The target is an antibiotic biosynthesis monooxygenase from Alphaproteobacteria, or possibly one domain of it. Its site combines a helical surface with a neighbouring strand, and the binder is a nanobody (VHH).

Target sequence: MYGLIGKITAVAGKSDELASILVEGTKNMPGCVSYTIAKCTEESDLLWITEVWLDKSNHEASLQLPAVQAAIGKGRPLIAGMERVATTNPVE

Starting nanobody: EVQLVESGGGVVQPGGSLRLSCAASGSVTSDNDMYWYRQAAGIERELIATIFHDGGTRYVDSVKGRFTISRDNSENTMYLQMNSLRAEDTGLYYCAALVITESDIAMYWGQGTLVTVSS

Structure prediction before any mutation:
Amino acid sequence: MYGLIGKITAVAGKSDELASILVEGTKNMPGCVSYTIAKCTEESDLLWITEVWLDKSNHEASLQLPAVQAAIGKGRPLIAGMERVATTNPVE
Amino acid sequence: EVQLVESGGGVVQPGGSLRLSCAASGSVTSDNDMYWYRQAAGIERELIATIFHDGGTRYVDSVKGRFTISRDNSENTMYLQMNSLRAEDTGLYYCAALVITESDIAMYWGQGTLVTVSS
Repeated sequence: MYGLIGKITAVAGKSDELASILVEGTKNMPGCVSYTIAKCTEESDLLWITEVWLDKSNHEASLQLPAVQAAIGKGRPLIAGMERVATTNPVE
Repeated sequence: EVQLVESGGGVVQPGGSLRLSCAASGSVTSDNDMYWYRQAAGIERELIATIFHDGGTRYVDSVKGRFTISRDNSENTMYLQMNSLRAEDTGLYYCAALVITESDIAMYWGQGTLVTVSS
């Protein structure tokens, strides 16, 4: 399995809108074991993203999904920063 | 490969000016949103200015009116003109680009250039 841990900083005051766009765009992705979008409790406008995929190629292919493409288009102007914190090999 | 190289940092007196450059290569083009961040000692990196792929700009309040972000697409270079510099502007300045490909979306970072505002 292939794991991703990242964070996205939304433009000030836009974290709820960005989170909603991301939630809608990441439903029903082939090979996605889990996809969690969480609002940080210590920093407003910070979203934590935790992903588990069957393999890396499933994650790569997800960017071509129509719902994911739509989310990128709507979310892009709301992003103030993005960081891939880690890639992982989930034990189970 | 994405490569971002900052330059133009240095030591300047309060009230002075500096112009930072970020030379981009690889898959970074005028279609990518680009950013300036700064990091003071002991503080997390903060976004200070954005230039969007459509040419629109955004600034945080602490630099608005003093800093200007711009892009020269013929040179594939982004700039930050910093005027009326203050001691609190001291820090390591990074450029970044949001790169979207068919298989990944990621933010790429330069190495940083140091700006010191002191008398």

Residues are numbered sequentially along each chain, not by an antibody scheme. The target's helices present Glu60, Leu63, Gln64, Ile72, Arg76 and Pro77, and Ile79 leads into the strand bearing Ala80, Gly81, Met82 and Arg84. The nanobody starts with CDR1 and CDR2 near target Arg76 and Pro77, its framework against Ala80, and CDR3 spanning helices and strand.

All structures here, and all gains, losses and neutral effects, are computed estimates rather than measurements. Each mutant is made from and compared with the template, meaning the best design so far.

## Mutant 1: I100D

Ile100 in CDR3 rests against target Arg76. Replacing it with aspartate is expected to reduce affinity sharply, and no reliable binding pose emerges. Although an acid could in principle pair with arginine, this position probably depends on nonpolar contact.

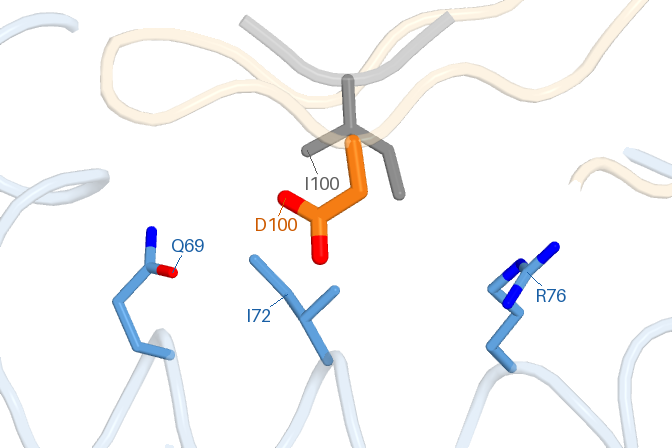
I100D near target Gln69, Ile72 and Arg76, with the old side chain gray, the new one orange and target residues blue. Each close-up shows one of several predicted models, with close polar atoms joined by dashes; the text counts only contacts that most of the models share.

## Mutant 2: D104E

Asp104 in CDR3 forms a salt bridge with target Arg84. Lengthening it to glutamate is predicted to be harmless but no improvement, so the template stays. Glu104 lacks the bridge and only grazes target Leu63, which suggests that this ion pair is dispensable.

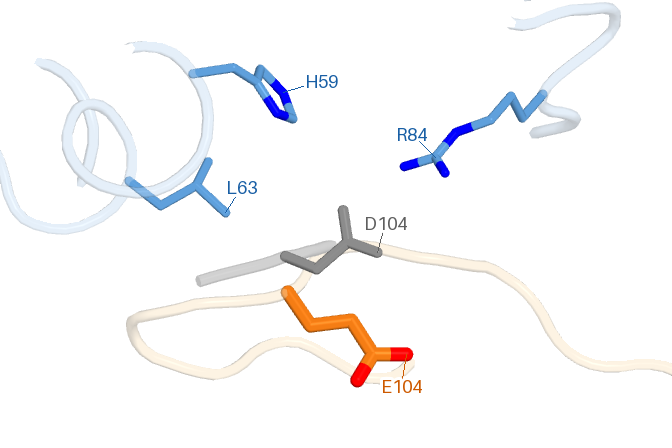
D104E with target His59, Leu63 and Arg84.

## Mutant 3: E102R

This replacement reverses the charge of CDR3's Glu102, whose backbone hydrogen-bonds to target Gln64. The mutant comes out ahead in the prediction and becomes the template. Arg102 keeps the same backbone bond, so the contacts do not explain the gain. One possibility is that a less acidic loop sits more comfortably near target Glu60.

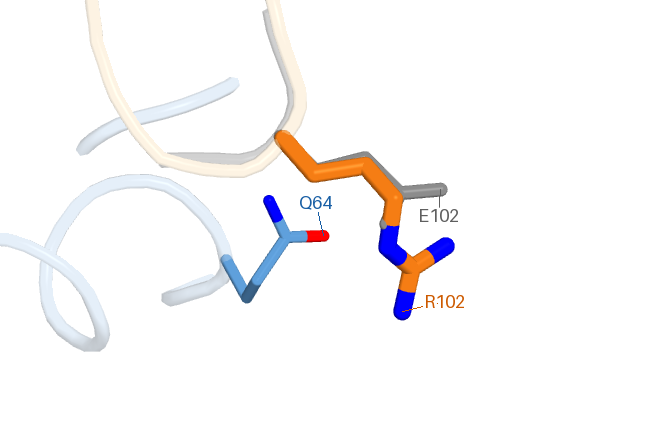
E102R beside target Gln64.

## Mutant 4: I105L

Ile105 in CDR3, which lies against target Met82, becomes its isomer leucine. The mutant underperforms in silico. Leu105 still meets Met82 and also reaches target Ile72, so an added contact need not mean a better fit. Isoleucine's branching close to the backbone may support the loop's shape better.

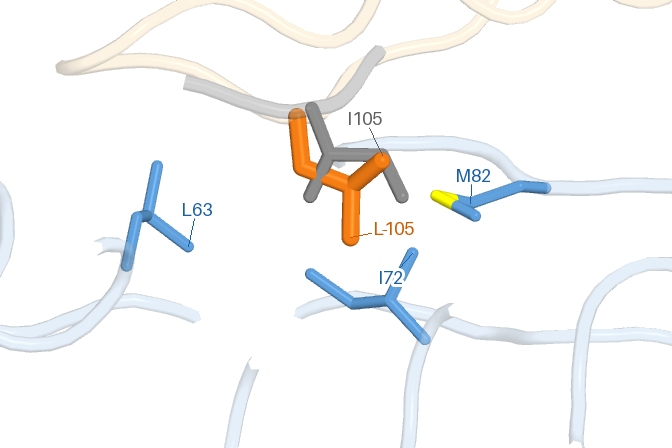
I105L among target Leu63, Ile72 and Met82.

## Mutant 5: I105K

Lysine now takes the place of Ile105 beside target Met82. This is predicted to be very harmful, leaving no dependable model of the complex. The likely cost is stripping water from a charged group in largely nonpolar surroundings.

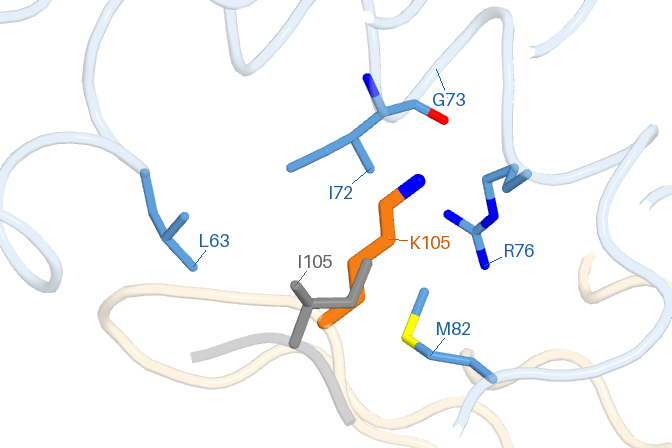
I105K laid onto the template's pose, with target Leu63, Ile72, Arg76 and Met82.

## Mutant 6: R58L

Arg58 in CDR2 hydrogen-bonds to the backbone of target Pro77. With leucine there, the design comes out behind in the prediction. Leu58 contacts target Val11 and Ala80, and the surrounding interface shifts. Binder Tyr35 gains contact with target Ala80 and Gly81, while binder Tyr37 leaves Ala80 and bonds to the backbone of target Met82 instead. Binder Glu44 also moves clear of the like-charged target Glu43. Apparently these changes do not make up for what is lost.

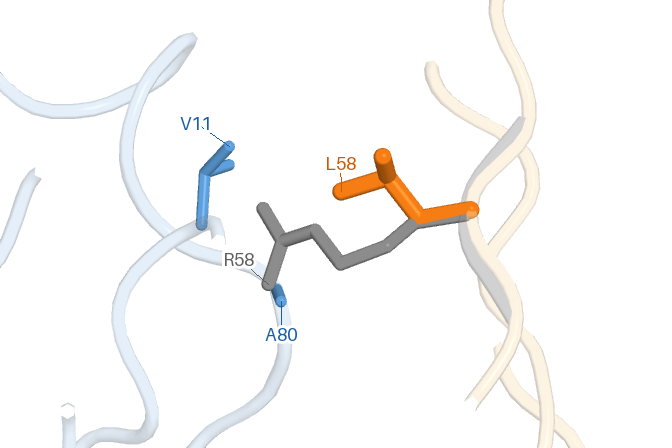
R58L near target Val11 and Ala80, with the old binder laid onto the new pose.

## Mutant 7: R58Y

The same Arg58, bonded to the backbone of target Pro77, becomes tyrosine. Predicted affinity is essentially unchanged, and the template keeps arginine. Tyr58 touches target Val11 and Ala80, with the same shifts elsewhere as leucine. The contacts therefore do not separate the two mutants, though a flat ring may cover this patch better.

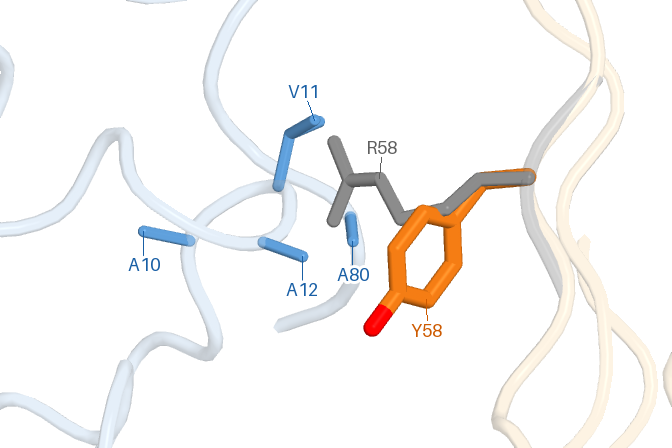
R58Y near target Ala10, Val11, Ala12 and Ala80, with the old binder laid onto the new pose.

## Mutant 8: S103Y

Ser103 in CDR3 sits against target Glu60. A tyrosine here underperforms badly in silico, and the nanobody cannot be placed with confidence. There may be too little room beside the helix for a ring.

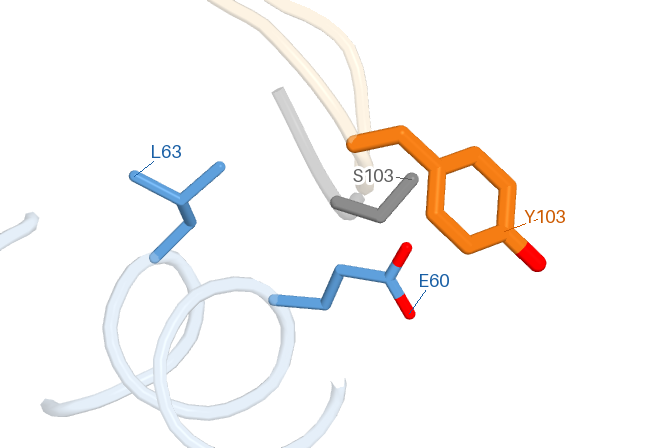
S103Y with target Glu60 and Leu63.

## Mutant 9: D104W

Tryptophan replaces Asp104, the salt-bridge partner of target Arg84. A large drop in affinity is expected, with no trustworthy pose. Since glutamate gives up the bridge at no evident cost, the bulk of the indole or the loss of an acidic, water-friendly group is the likelier cause.

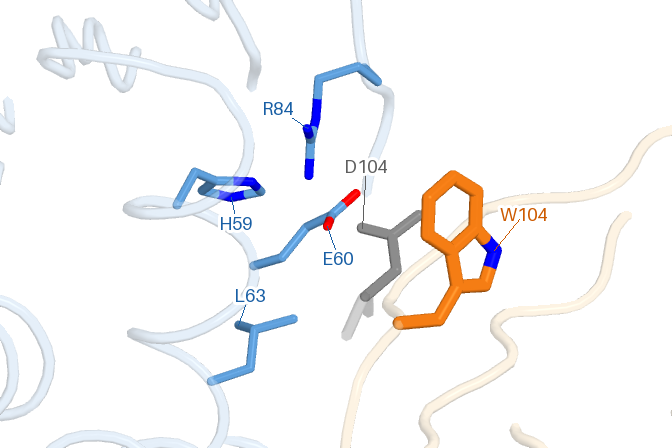
D104W among target His59, Glu60, Leu63 and Arg84.

## Mutant 10: M107L

Met107 in CDR3 lies over Gly81 and Met82 of the target strand. Exchanging it for leucine puts the design far behind in the prediction, and its placement is uncertain. Hydrophobicity alone seems insufficient: leucine's shorter, forked side chain may fit poorly over the strand.

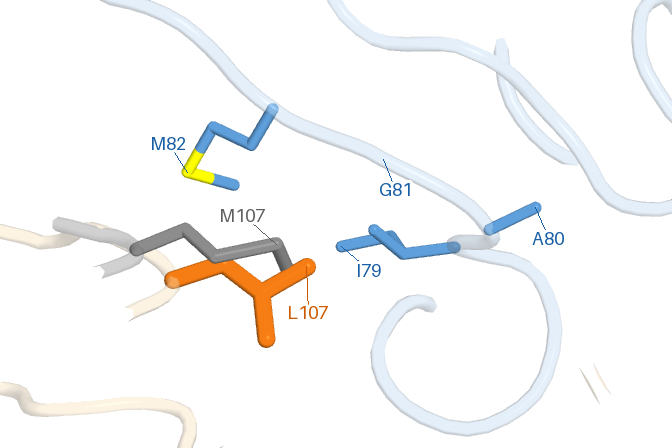
M107L alongside target Ile79, Ala80, Gly81 and Met82.

## Mutant 11: R58W

Arg58, with its hydrogen bond to the backbone of target Pro77, changes to tryptophan. The replacement is predicted to be severely harmful and yields no convincing complex. Tyrosine is tolerated here, so the trouble is probably the size or shape of the double ring.

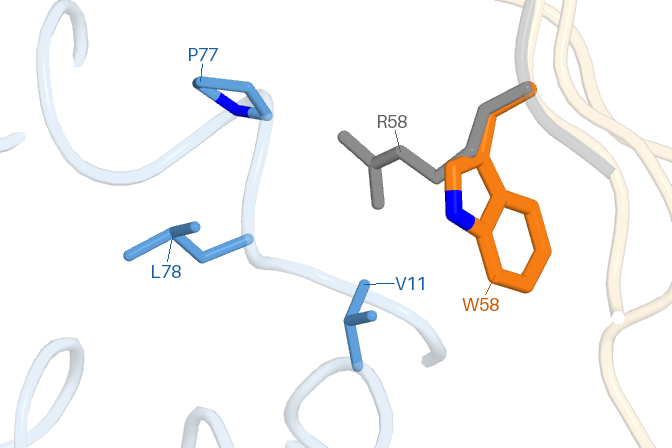
R58W laid onto the template's pose, with target Val11, Pro77 and Leu78.

## Mutant 12: I105Y

Tyrosine stands in for Ile105 at its contact with target Met82. In silico the mutant underperforms by a wide margin, without a settled pose. A long, rigid ring with a polar tip may not fit a space that suits a compact aliphatic group.

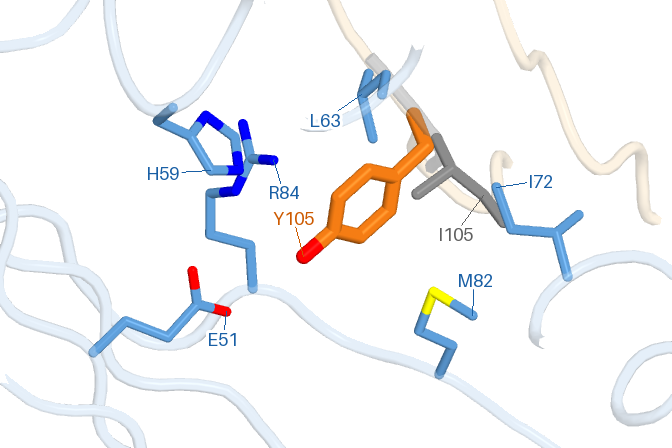
I105Y with target His59, Leu63, Ile72, Met82 and Arg84.

## Mutant 13: I105R

Ile105, the neighbour of target Met82, becomes arginine. This is expected to reduce affinity greatly, and no new contacts can be assigned reliably. As with lysine, a long charged side chain appears mismatched to this hydrophobic patch.

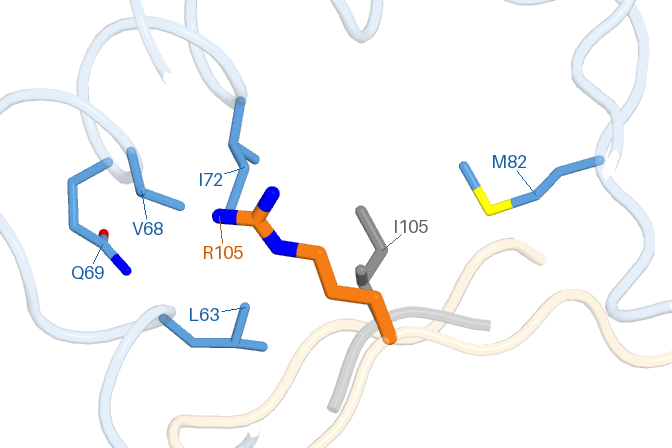
I105R laid onto the template's pose, with target Leu63, Val68, Ile72 and Met82.

## Mutant 14: D33E

Asp33 in CDR1 makes a salt bridge with target Arg76, and glutamate extends it by one methylene. The mutant comes out far behind in the prediction, with no well-defined binding mode. Because the charge is unchanged, the problem may be where the longer side chain puts it.

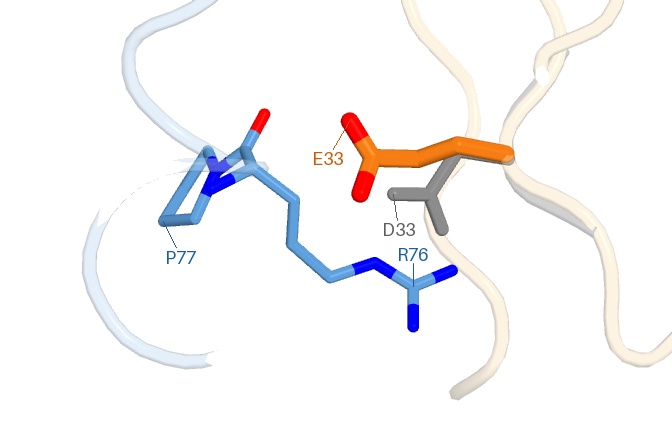
D33E laid onto the template's pose, with target Arg76 and Pro77.

## Mutant 15: I100D

I100D recurs, now in the template carrying E102R, where Ile100 only brushes target Ile72 and Arg76. Again it is predicted to be very harmful, and the pose is unresolved. With so little direct contact to lose, the penalty probably comes from introducing the charge or disturbing CDR3.

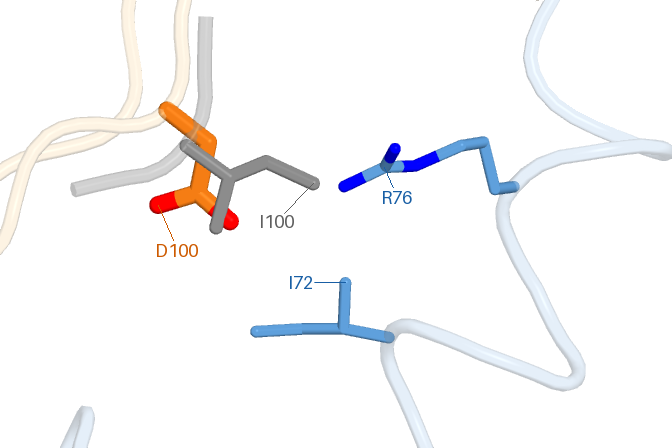
I100D beside target Ile72 and Arg76.

## Mutant 16: M107F

Phenylalanine replaces Met107 over target Gly81 and Met82. The mutant outperforms the template in silico, and M107F is carried forward with E102R. Phe107 touches the same residues, while binder Tyr37 loses its packing against target Ala80. Glycine leaves the strand's backbone exposed, and a flat ring plausibly covers it better than flexible methionine or forked leucine.

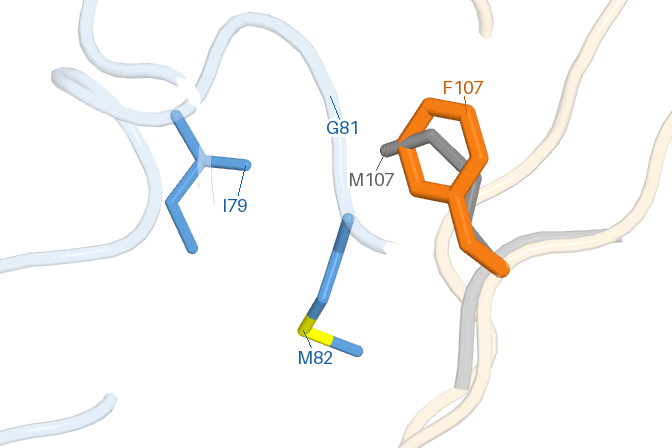
M107F with target Ile79, Gly81 and Met82.

## Mutant 17: L98D

Leu98 in CDR3 also leans on target Met82. Aspartate in its place is expected to reduce affinity drastically, and no credible pose is found. The replacement probably both removes hydrophobic contact and buries a charge.

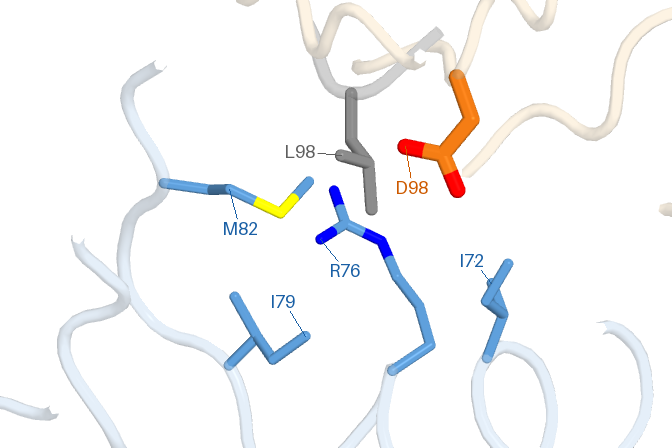
L98D among target Ile72, Arg76, Ile79 and Met82.

## Mutant 18: D33Q

Asp33, paired with the charge of target Arg76, becomes neutral glutamine. This is expected to enhance affinity, and D33Q joins the template. Gln33 lies along Arg76 and hydrogen-bonds to its backbone. Binder Tyr35 now touches target Ile79 and bonds to its backbone, and binder Leu98 reaches Arg76. Glutamine is about as long as glutamate, but its amide can donate a hydrogen bond to a backbone carbonyl, which may explain their opposite outcomes.

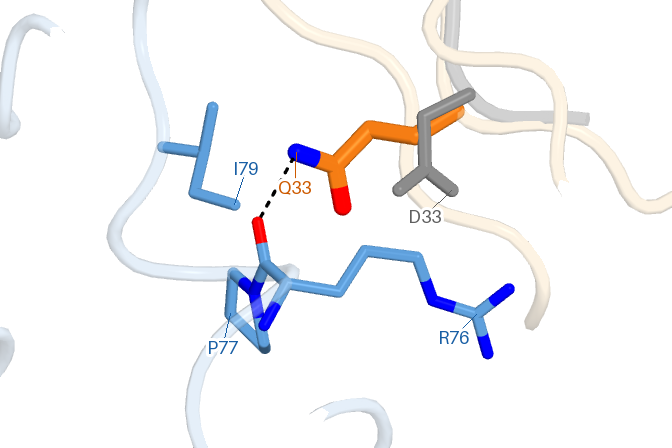
D33Q with target Arg76, Pro77 and Ile79.

## Mutant 19: H53D

His53 in CDR2 rests on target Arg76. Changing it to aspartate is predicted to be harmful, so histidine stays. Asp53 does form a salt bridge with Arg76, but that pairing may not repay the lost ring contact and the cost of desolvating the charges.

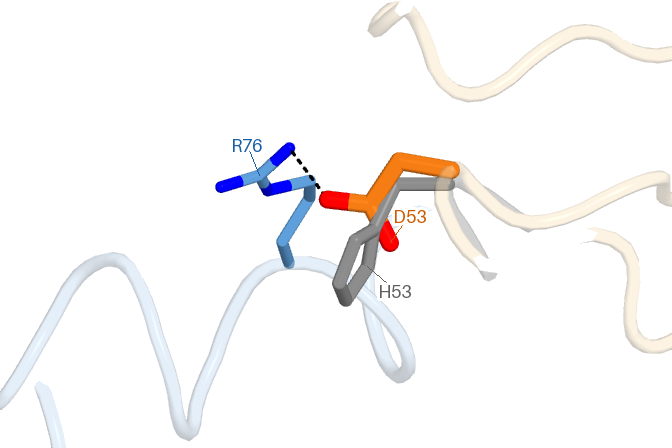
H53D beside target Arg76.

## The resulting design

The best design combines D33Q/E102R/M107F. It comes out far ahead of the starting nanobody in the prediction, and its interface is modelled with confidence.

Final sequence: EVQLVESGGGVVQPGGSLRLSCAASGSVTSDNQMYWYRQAAGIERELIATIFHDGGTRYVDSVKGRFTISRDNSENTMYLQMNSLRAEDTGLYYCAALVITRSDIAFYWGQGTLVTVSS

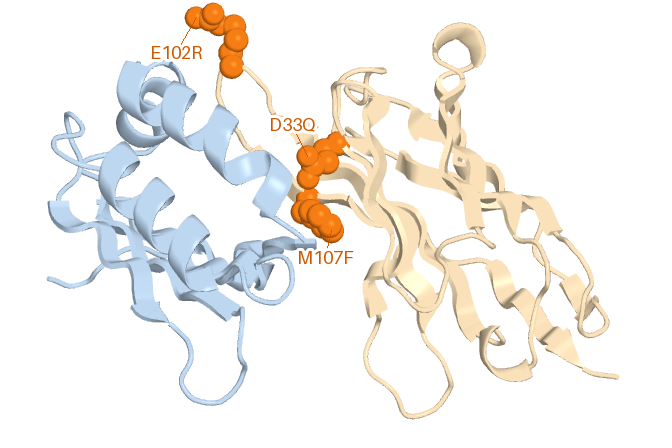
The final complex, with the target pale blue, the binder pale orange and side chains that differ from the start as orange spheres.

## What this target wants

The predictions favor a hydrophobic cover for the target strand from Ala80 to Met82, supplied by binder Leu98, Ile105 and Phe107. Shape appears to matter: phenylalanine is the best residue tried at 107, isoleucine is the best at 105, and leucine falls short at both.

Around target Arg76, they favor packing and backbone hydrogen bonds over acidic partners, with glutamine at binder position 33, histidine at 53 and isoleucine at 100. Binder Tyr35 and Tyr37 add bonds to the backbone of target Ile79 and Ala80, though neither is tested by replacement. Elsewhere on the binder, arginine is preferred to glutamate at 102, small serine suits 103, either acid serves at 104, and arginine or tyrosine serves at 58.

The changes to avoid, by these predictions, are acids at 53, 98 and 100, glutamate at 33, positive charge at 105, tyrosine at 103 or 105, leucine at 58, and tryptophan at 58 or 104.